Q: The target is an ACT domain-containing protein from Candidatus Micrarchaeota.

Target sequence: MKELLVLAKDRIGLLADLSYALGQENVNIESISADTMGDKAVIHLVVSDEKKGKEILERRGFIVLSSDAMVVKVIDRPGELAKVARTLSDAKVNIKNVQLVTKERNIALYLFRVDNVKKASSLLKGYM

Starting antibody Fv: VH: QVQLVQSGAEVKKPGASVKVSCKASGYTFELHWIHWVRQAPGQGLEWIGKILPYSGYTHFNQKFEDRATLTVDRSTSTVYMELSSLRSEDTAVYYCAKAWENDLDYWGQGTTVTVSS VL: DIQMTQSPSSLSASVGDRVTITCRTSGNIHGFLAWYQQKPGKAPKLLIYNANNLEDAVPSRFSGSGSGTDYTLTISSLQPEDFATYYCQHYFDFPTTFGGGTKVEIK

Here is the predicted structure of the unmutated complex.
């Protein structure tokens, strides 16, 4: 699977700029979806050449996440992050790292790195 | 509040190396680029390169590519810039600066590096 | 490399004057341009990003405009604290480069 997960500053022309950068070096976008929260965008890409696409985007200052990463929306109140972490641990998914990406209103966007992204994504569908 | 605190001034002889630290605080360290920019006395700004602490990805101005090294210590939220084979024209103030992409929104205080015989 | 030609290299102006600084590029940078202010002995400070977006806490007398290869920083009414050197930066392609600077002196 030639999938890239990208964090970016949400701005006018973001998707056009990303598409232009890849197209200039003959990397086709086969699938794209973007979700925004506050001043951040989470972009899921399927590209014709993952390695080349990653290099192009990093060169342009985009943040390309590792294959063990996922982005999770959590209610910004005490104990809610702990509930997500417990759901993963109960299913024997190890959390390598958690980082806050942004907050808006009462929602926080977290970057999780885990040892089983496929299982974690299935368990946390309602948070994504 | 975002802070980038750099190591102190250095005096070096030609042919030596210098390593400048940049300690970050007040933001999610791994999810922002650190750029390095230098300014020779009375001169403009010159981009050296950048590192993303999340991945360790580096990209350099080709002028510095064979002499510059960027590294990261995630446990201390610190980036290091090392420049080898120093010569007198490397005398400058060296800045680290933070960016979400490429617009440098917070800068360190600068580190003066003087190369003289 | 995309070359940045900044003009003028210096200027003198009075408090209250409208000041215009230009940055011309050797190739189209598609609005990927920032403006910085640097006071003597200090690090540069971001004023404008993406050609025309004012950075937080920057006074509204600063504005940016332009497209393609021609960009402008305008100070609508020069204040004593605006005495500084100004730099443009492109970040469309590698390496990111800076203009030569414009020193603004108060008459």
């Amino acid at each position: 699977m030639k999938e890239l997960l990208v964090l970016a500053k949400d701005r006018i022309g973001l998707l056009a700029d990303l598409s232009y950068a890849l197209g200039q070096e003959n990397v086709n976008i086969e699938s794209i979806s973007a979700d925004t929260m506050g001043d951040k965008a989470v972009i899921h890409l399927v590209v014709s050449d993952e390695k080349k696409g990653k290099e192009i985007l990093e060169r342009r200052g985009f943040i390309v996440l590792s294959s063990d990463a996922m982005v999770v929306k959590v209610i910004d109140r005490p104990g809610e992050l702990a509930k997500v972490a417990r759901t993963l641990s109960d299913a024997k998914v190890n959390i390598k790292n958690v980082q806050l990406v942004t907050k808006e209103r009462n929602i926080a966007l977290y970057l999780f790195r885990v040892d089983n992204v496929k299982k974690a994504s299935s368990l946390l569908k309602g948070y994504m | 509040q975002v802070q980038l605190v750099q190591s102190g001034a250095e005096v070096k002889k030609p042919g030596a190396s210098v390593k400048v630290s940049c300690k970050a605080s007040g933001y999610t360290f791994e999810l922002h680029w650190i750029h390095w920019v230098r300014q020779a006395p009375g001169q403009g700004l010159e981009w050296i390169g950048k590192i993303l602490p999340y991945s360790g990805y580096t990209h350099f101005n080709q002028k510095f590519e064979d002499r510059a090294t960027l590294t990261v210590d995630r446990s201390t939220s610190t980036v290091y810039m090392e420049l080898s084979s120093l010569r007198s024209e490397d005398t400058a103030v060296y800045y680290c600066a933070k960016a979400w992409e490429n617009d440098l929104d917070y800068w360190g205080q600068g580190t003066t590096v003087t190369v003289s015989s | 490399d995309i070359q940045m030609t900044q003009s003028p290299s210096s200027l003198s102006a009075s408090v209250g004057d409208r000041v215009t600084i230009t940055c011309r590029t050797s190739g189209n940078i598609h609005g990927f341009l920032a403006w910085y202010q640097q006071k003597p002995g200090k690090a540069p400070k971001l004023l404008i990003y993406n050609a025309n977006n004012l950075e937080d806490a920057v006074p509204s007398r600063f504005s940016g405009s332009g497209s393609g290869t021609d960009y402008t920083l305008t100070i609508s009414s020069l204040q004593p604290e605006d005495f500084a050197t100004y730099y443009c930066q492109h970040y469309f392609d590698f390496p990111t480069t800076f203009g030569g600077g414009t020193k603004v002196e108060i008459k």

A: Every structure and every effect on binding discussed here comes from a computational prediction, not a measurement.

Q: Numbering sequentially along each chain, with H: for heavy, L: for light and no prefix for the target, is the variant with H:K50R, H:Y54L and H:E101R predicted to strengthen or weaken binding?

A: It is predicted to weaken it greatly, so the starting design remains the reference. There, H:K50 hydrogen-bonds to the backbone of E58 and R59. H:Y54 lies against L65, S66 and L111 and hydrogen-bonds to S66, while H:E101 forms a salt bridge with R11. The variant cannot be placed reliably on the target, so its contacts are unknown. Putting a positive charge opposite R11 could be costly, but the edits cannot be judged separately.

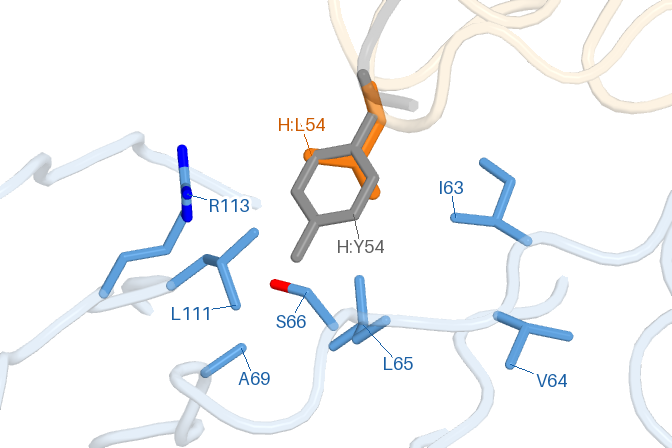
H:Y54L overlaid on the starting pose, with the old side chain gray, the new one orange and target residues including L65, S66 and L111 blue. In every panel, a dashed line is a polar contact in that particular model; a bond that most other predictions lack is treated as absent in the text.

Q: Does the H:W33H variant lose affinity for the target?

A: No, it gains predicted affinity and becomes the reference. In CDR-H1, the tryptophan rests against E58 and G61 and hydrogen-bonds to the G61 backbone. The smaller histidine only touches G61. Nearby, H:L31 shifts from L7 to I63, H:W100 picks up L7, and H:Y54 loses its packing against S66. The neighbors may settle more comfortably, but the contacts do not clearly explain the gain.

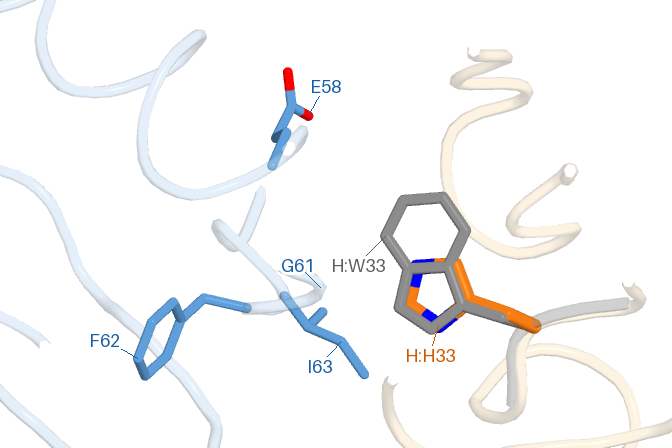
H:W33H beside target residues E58, G61, F62 and I63.

Q: What is the expected effect of H:Y57F on binding?

A: Essentially none is expected, and the edit is not kept. Either ring at this CDR-H2 position lies against E58 and R59. The tyrosine makes no hydrogen bond to the target in the current reference, which probably explains why its hydroxyl is dispensable.

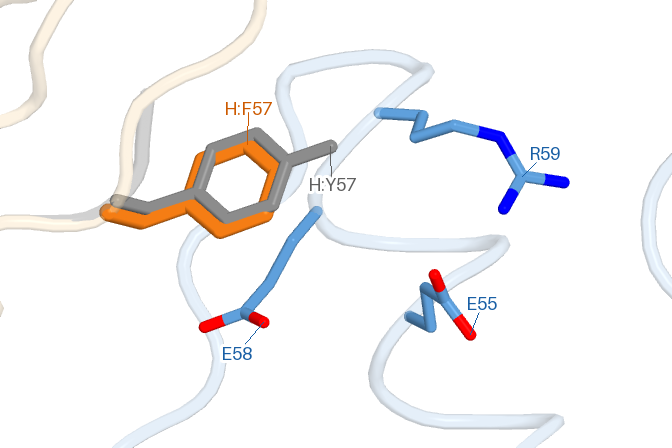
H:Y57F with target residues E55, E58 and R59.

Q: Does combining H:H33W, H:Y57F and L:F32N tend to improve or spoil binding?

A: It improves predicted binding, and all three edits pass into the new reference. The restored H:W33 regains E58 and its hydrogen bond to the G61 backbone, while H:F57 keeps the tyrosine's contacts. In CDR-L1, L:F32 simply rests against D17, whereas L:N32 hydrogen-bonds to both R11 and D17. Elsewhere, H:E30 gains a hydrogen bond to Q99, as does H:H59 to the R59 backbone.

An amide can both donate and accept hydrogen bonds, so asparagine plausibly suits this charged patch better than a nonpolar ring. No variant tests it alone, however, so the credit belongs to the combination.

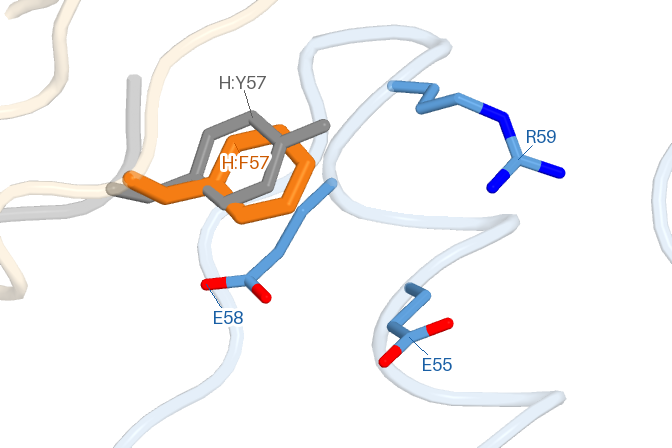
H:Y57F in the combined variant, near target residues E55, E58 and R59.

Q: Does the variant with H:N102R, L:F92M and L:F94W show enhanced affinity over the reference?

A: No, predicted affinity is diminished, and the reference stands. In CDR-H3, H:N102 hydrogen-bonds to the R60 backbone. Arginine trades that for a salt bridge with D17, but also brings its positive charge close to R11. In CDR-L3, L:F92 contacts D17 and Y20 and bonds to R60 through its own backbone, while methionine keeps only Y20. L:F94 lies against R60, whereas tryptophan merely grazes R59. Each edit gives up an interaction with R60, and those losses, along with repulsion from R11, may outweigh the new salt bridge.

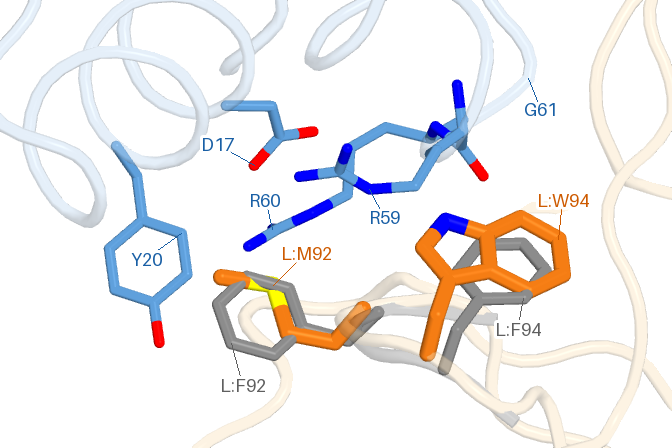
L:F92M and L:F94W with target residues D17, Y20, R59, R60 and G61.

Q: Is binding better after L:Y49T, or not?

A: Not better; predicted binding is about unchanged, so the tyrosine stays. This framework residue touches K9, while the shorter threonine makes no consistent contact with the target. H:F57 gains E55, and H:H59 loses its bond to the R59 backbone. The tyrosine's contact with K9 appears to contribute little.

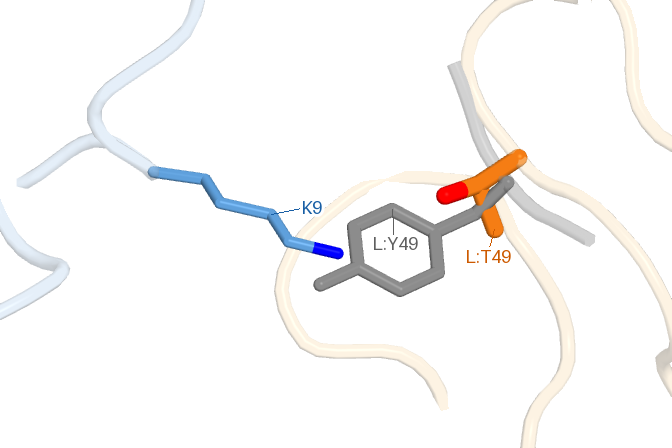
L:Y49T and target residue K9.

Q: Is the variant with H:W33F, H:L52R and H:Y54F predicted to strengthen or weaken binding?

A: It is predicted to weaken it sharply, and none of the edits is kept. H:F33 retains G61 but loses E58 and the backbone hydrogen bond. H:R52 touches I63 as the leucine does, placing a charged residue against a hydrophobic one. H:F54 lies against L65, Q99, L111 and R113 but has no hydroxyl to bond with S66. The hydrogen bond from H:E30 to Q99 and the salt bridge from H:E101 to R11 also disappear. This broad loss of polar interactions is a likely cause, though no single edit can be blamed.

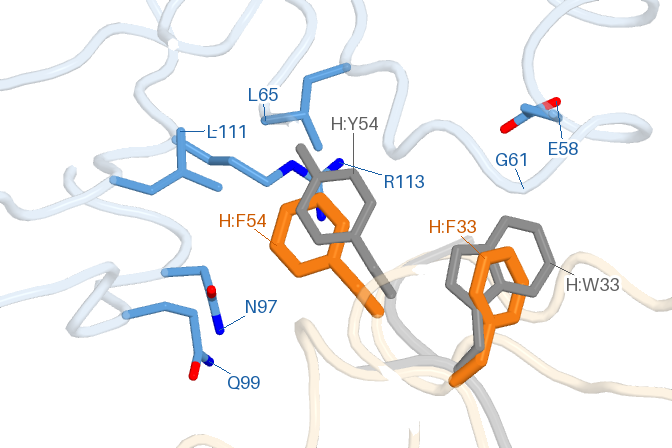
H:Y54F and H:W33F among target residues including E58, G61, L65, Q99, L111 and R113.

Q: Does the H:L31I variant lose affinity?

A: No, predicted affinity is preserved, though without a gain the reference keeps leucine. In CDR-H1, that leucine reaches V101 and L111. Isoleucine, which branches closer to the backbone, reaches only V101. The site seems to tolerate a change of shape between similar hydrophobic side chains.

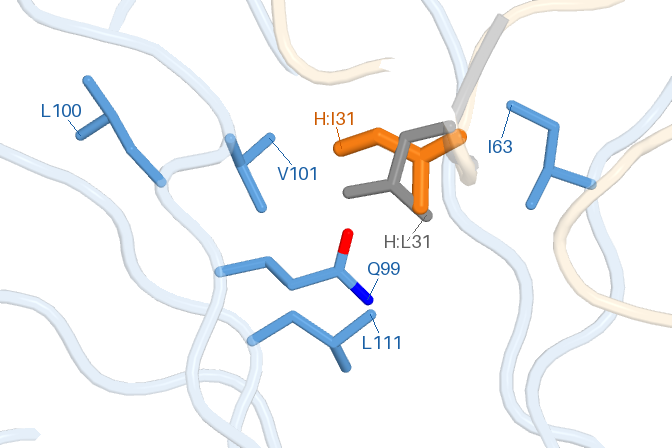
H:L31I near target residues including Q99, V101 and L111.

Q: What effect is expected from H:L31A, H:N102Q and H:D103L together?

A: They are expected to diminish binding severely, so the reference is unchanged. The modelled placement is too uncertain to give new contacts, but the old ones show what is at risk. Alanine removes most of the side chain that meets V101 and L111. Glutamine lengthens the residue that bonds to the R60 backbone, and leucine removes the charge that pairs H:D103 with K9. Any or all of these could contribute.

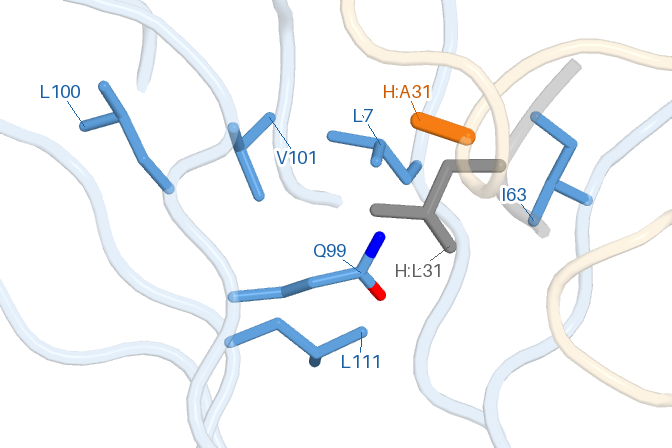
H:L31A with target residues including L7, I63, V101 and L111.

Q: Does H:L52I tend to improve or spoil binding?

A: It seems to do neither in the predictions, and it is not carried forward. Both isomers at this CDR-H2 position rest against I63, so the hydrophobic pairing survives. Elsewhere, H:W100 loses I63 and H:F57 gains E55, with no evident net effect.

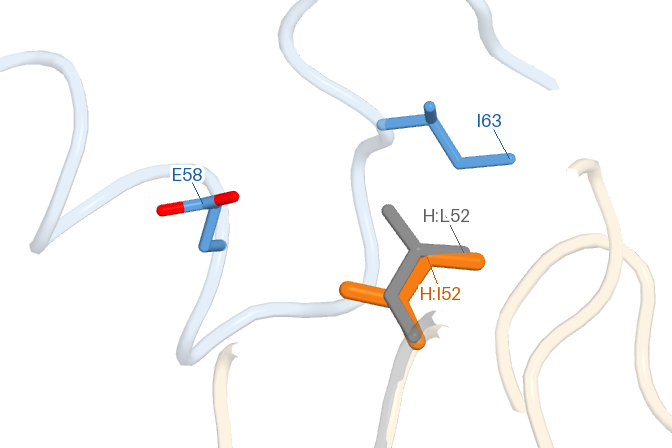
H:L52I beside target residues E58 and I63.

Q: Does the H:Y54H variant show enhanced affinity over the reference?

A: No, computed affinity is diminished, so tyrosine stays. Histidine preserves the hydrogen bonds to the backbone and side chain of S66 and still touches L65. However, the smaller, more polar ring no longer packs against S66 or L111. This suggests that hydrogen bonding alone is not enough here, and that the surface covered by the tyrosine ring matters too.

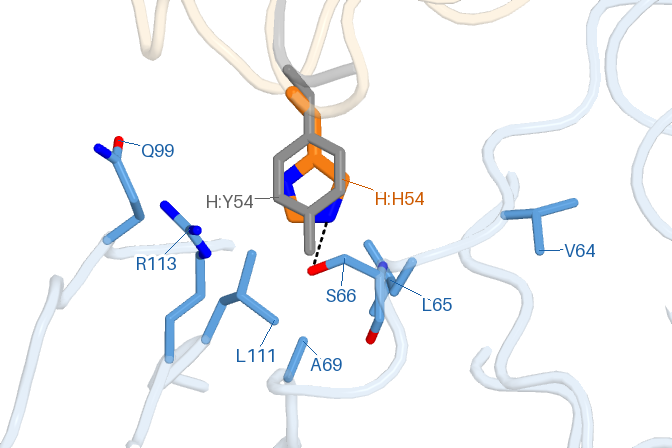
H:Y54H with target residues including L65, S66 and L111.

Q: Is binding better after H:W100F, or not?

A: Better, yes, according to the prediction, and this variant becomes the reference. In CDR-H3, the tryptophan contacts L7, K9, K40, I63 and V101. Phenylalanine gives up V101, keeps the others and adds A8. H:K50 also gains a hydrogen bond to the E58 backbone, while L:Y49 loses K9. Aliphatic residues and the hydrocarbon stems of lysines make a good surface for an aromatic ring, and the smaller ring may fit this one more snugly.

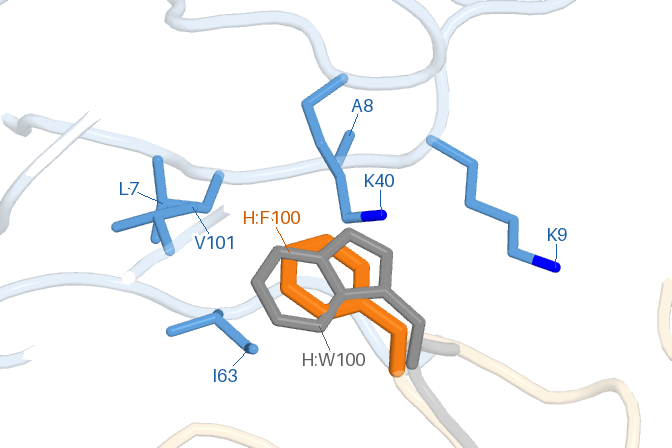
H:W100F among target residues L7, A8, K9, K40, I63 and V101.

Q: Is the H:S55N variant predicted to strengthen or weaken binding?

A: Neither; predicted binding stays about the same, and serine is retained. Both residues hydrogen-bond to E58 from CDR-H2, and no other contact changes. A hydroxyl and an amide apparently serve this glutamate equally well.

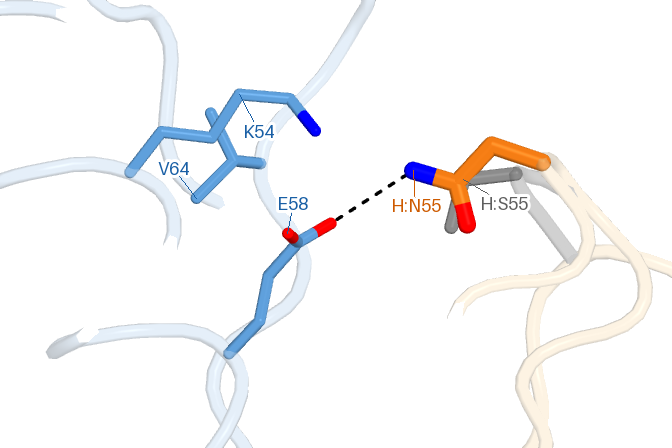
H:S55N near target residues K54, E58 and V64.

Q: Does the variant with H:Y54F, H:D103N and L:F94Y lose affinity?

A: Yes, much of the predicted affinity is lost, and the reference stands. H:F54 keeps the tyrosine's packing and adds R113, but loses the hydrogen bonds to S66. Neutral H:N103 only brushes K9, where aspartate forms a salt bridge. L:Y94 keeps R59 but loses R60. The side chains change little in size, which points to the missing polar interactions as a likely cause, although each edit's share is unknown.

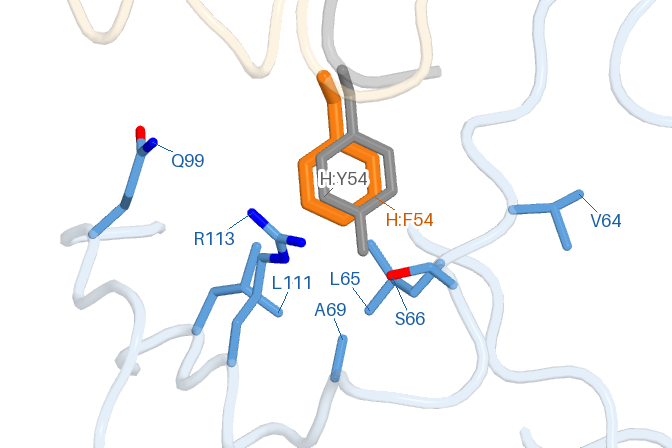
H:Y54F with target residues including L65, S66, L111 and R113.

Q: Which design is best overall?

A: It is the reference established by H:W100F, which is predicted to bind far better than the starting design and has a confidently modelled interface. It carries H:Y57F, H:W100F and L:F32N, with the original H:W33 restored.

Final sequence: VH: QVQLVQSGAEVKKPGASVKVSCKASGYTFELHWIHWVRQAPGQGLEWIGKILPYSGFTHFNQKFEDRATLTVDRSTSTVYMELSSLRSEDTAVYYCAKAFENDLDYWGQGTTVTVSS VL: DIQMTQSPSSLSASVGDRVTITCRTSGNIHGNLAWYQQKPGKAPKLLIYNANNLEDAVPSRFSGSGSGTDYTLTISSLQPEDFATYYCQHYFDFPTTFGGGTKVEIK

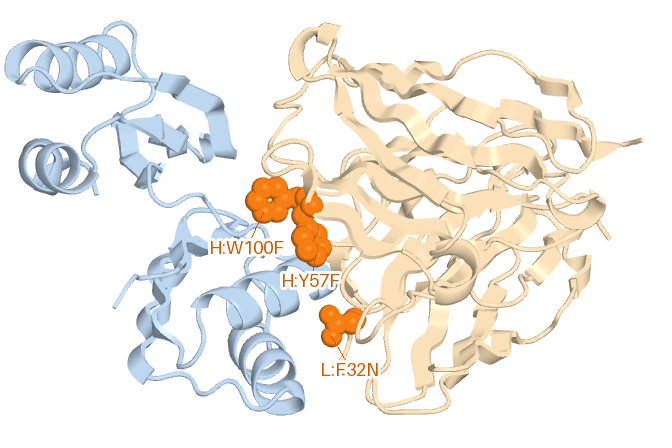
The whole final complex, with the target pale blue, the binder pale orange and the side chains that differ from the start as orange spheres.

Q: What does this target want from a binder?

A: The predictions favor well-fitted aromatic rings surrounded by complementary polar groups. Single edits give the clearest evidence. Phenylalanine is preferred to tryptophan at H:100, against L7, A8, K9, K40 and I63. Tyrosine is preferred to histidine at H:54, where it covers L65 and L111 while bonding to S66.

Combined edits suggest, less directly, keeping the acidic H:E101 and H:D103 opposite R11 and K9, and an amide at L:32 for R11 and D17. They also favor retaining H:N102, L:F92 and L:F94 around R60. Leucine or isoleucine serves at H:31 and H:52, serine or asparagine at H:55, and tyrosine or phenylalanine at H:57. H:33 is less settled, since histidine improves predicted binding in the starting design, yet the best design has tryptophan.

The predictions argue against replacing H:Y54. With the caution due to grouped edits, they also disfavor removing the charge that faces K9, adding positive charge beside R11 or I63, and giving up the interactions with R60.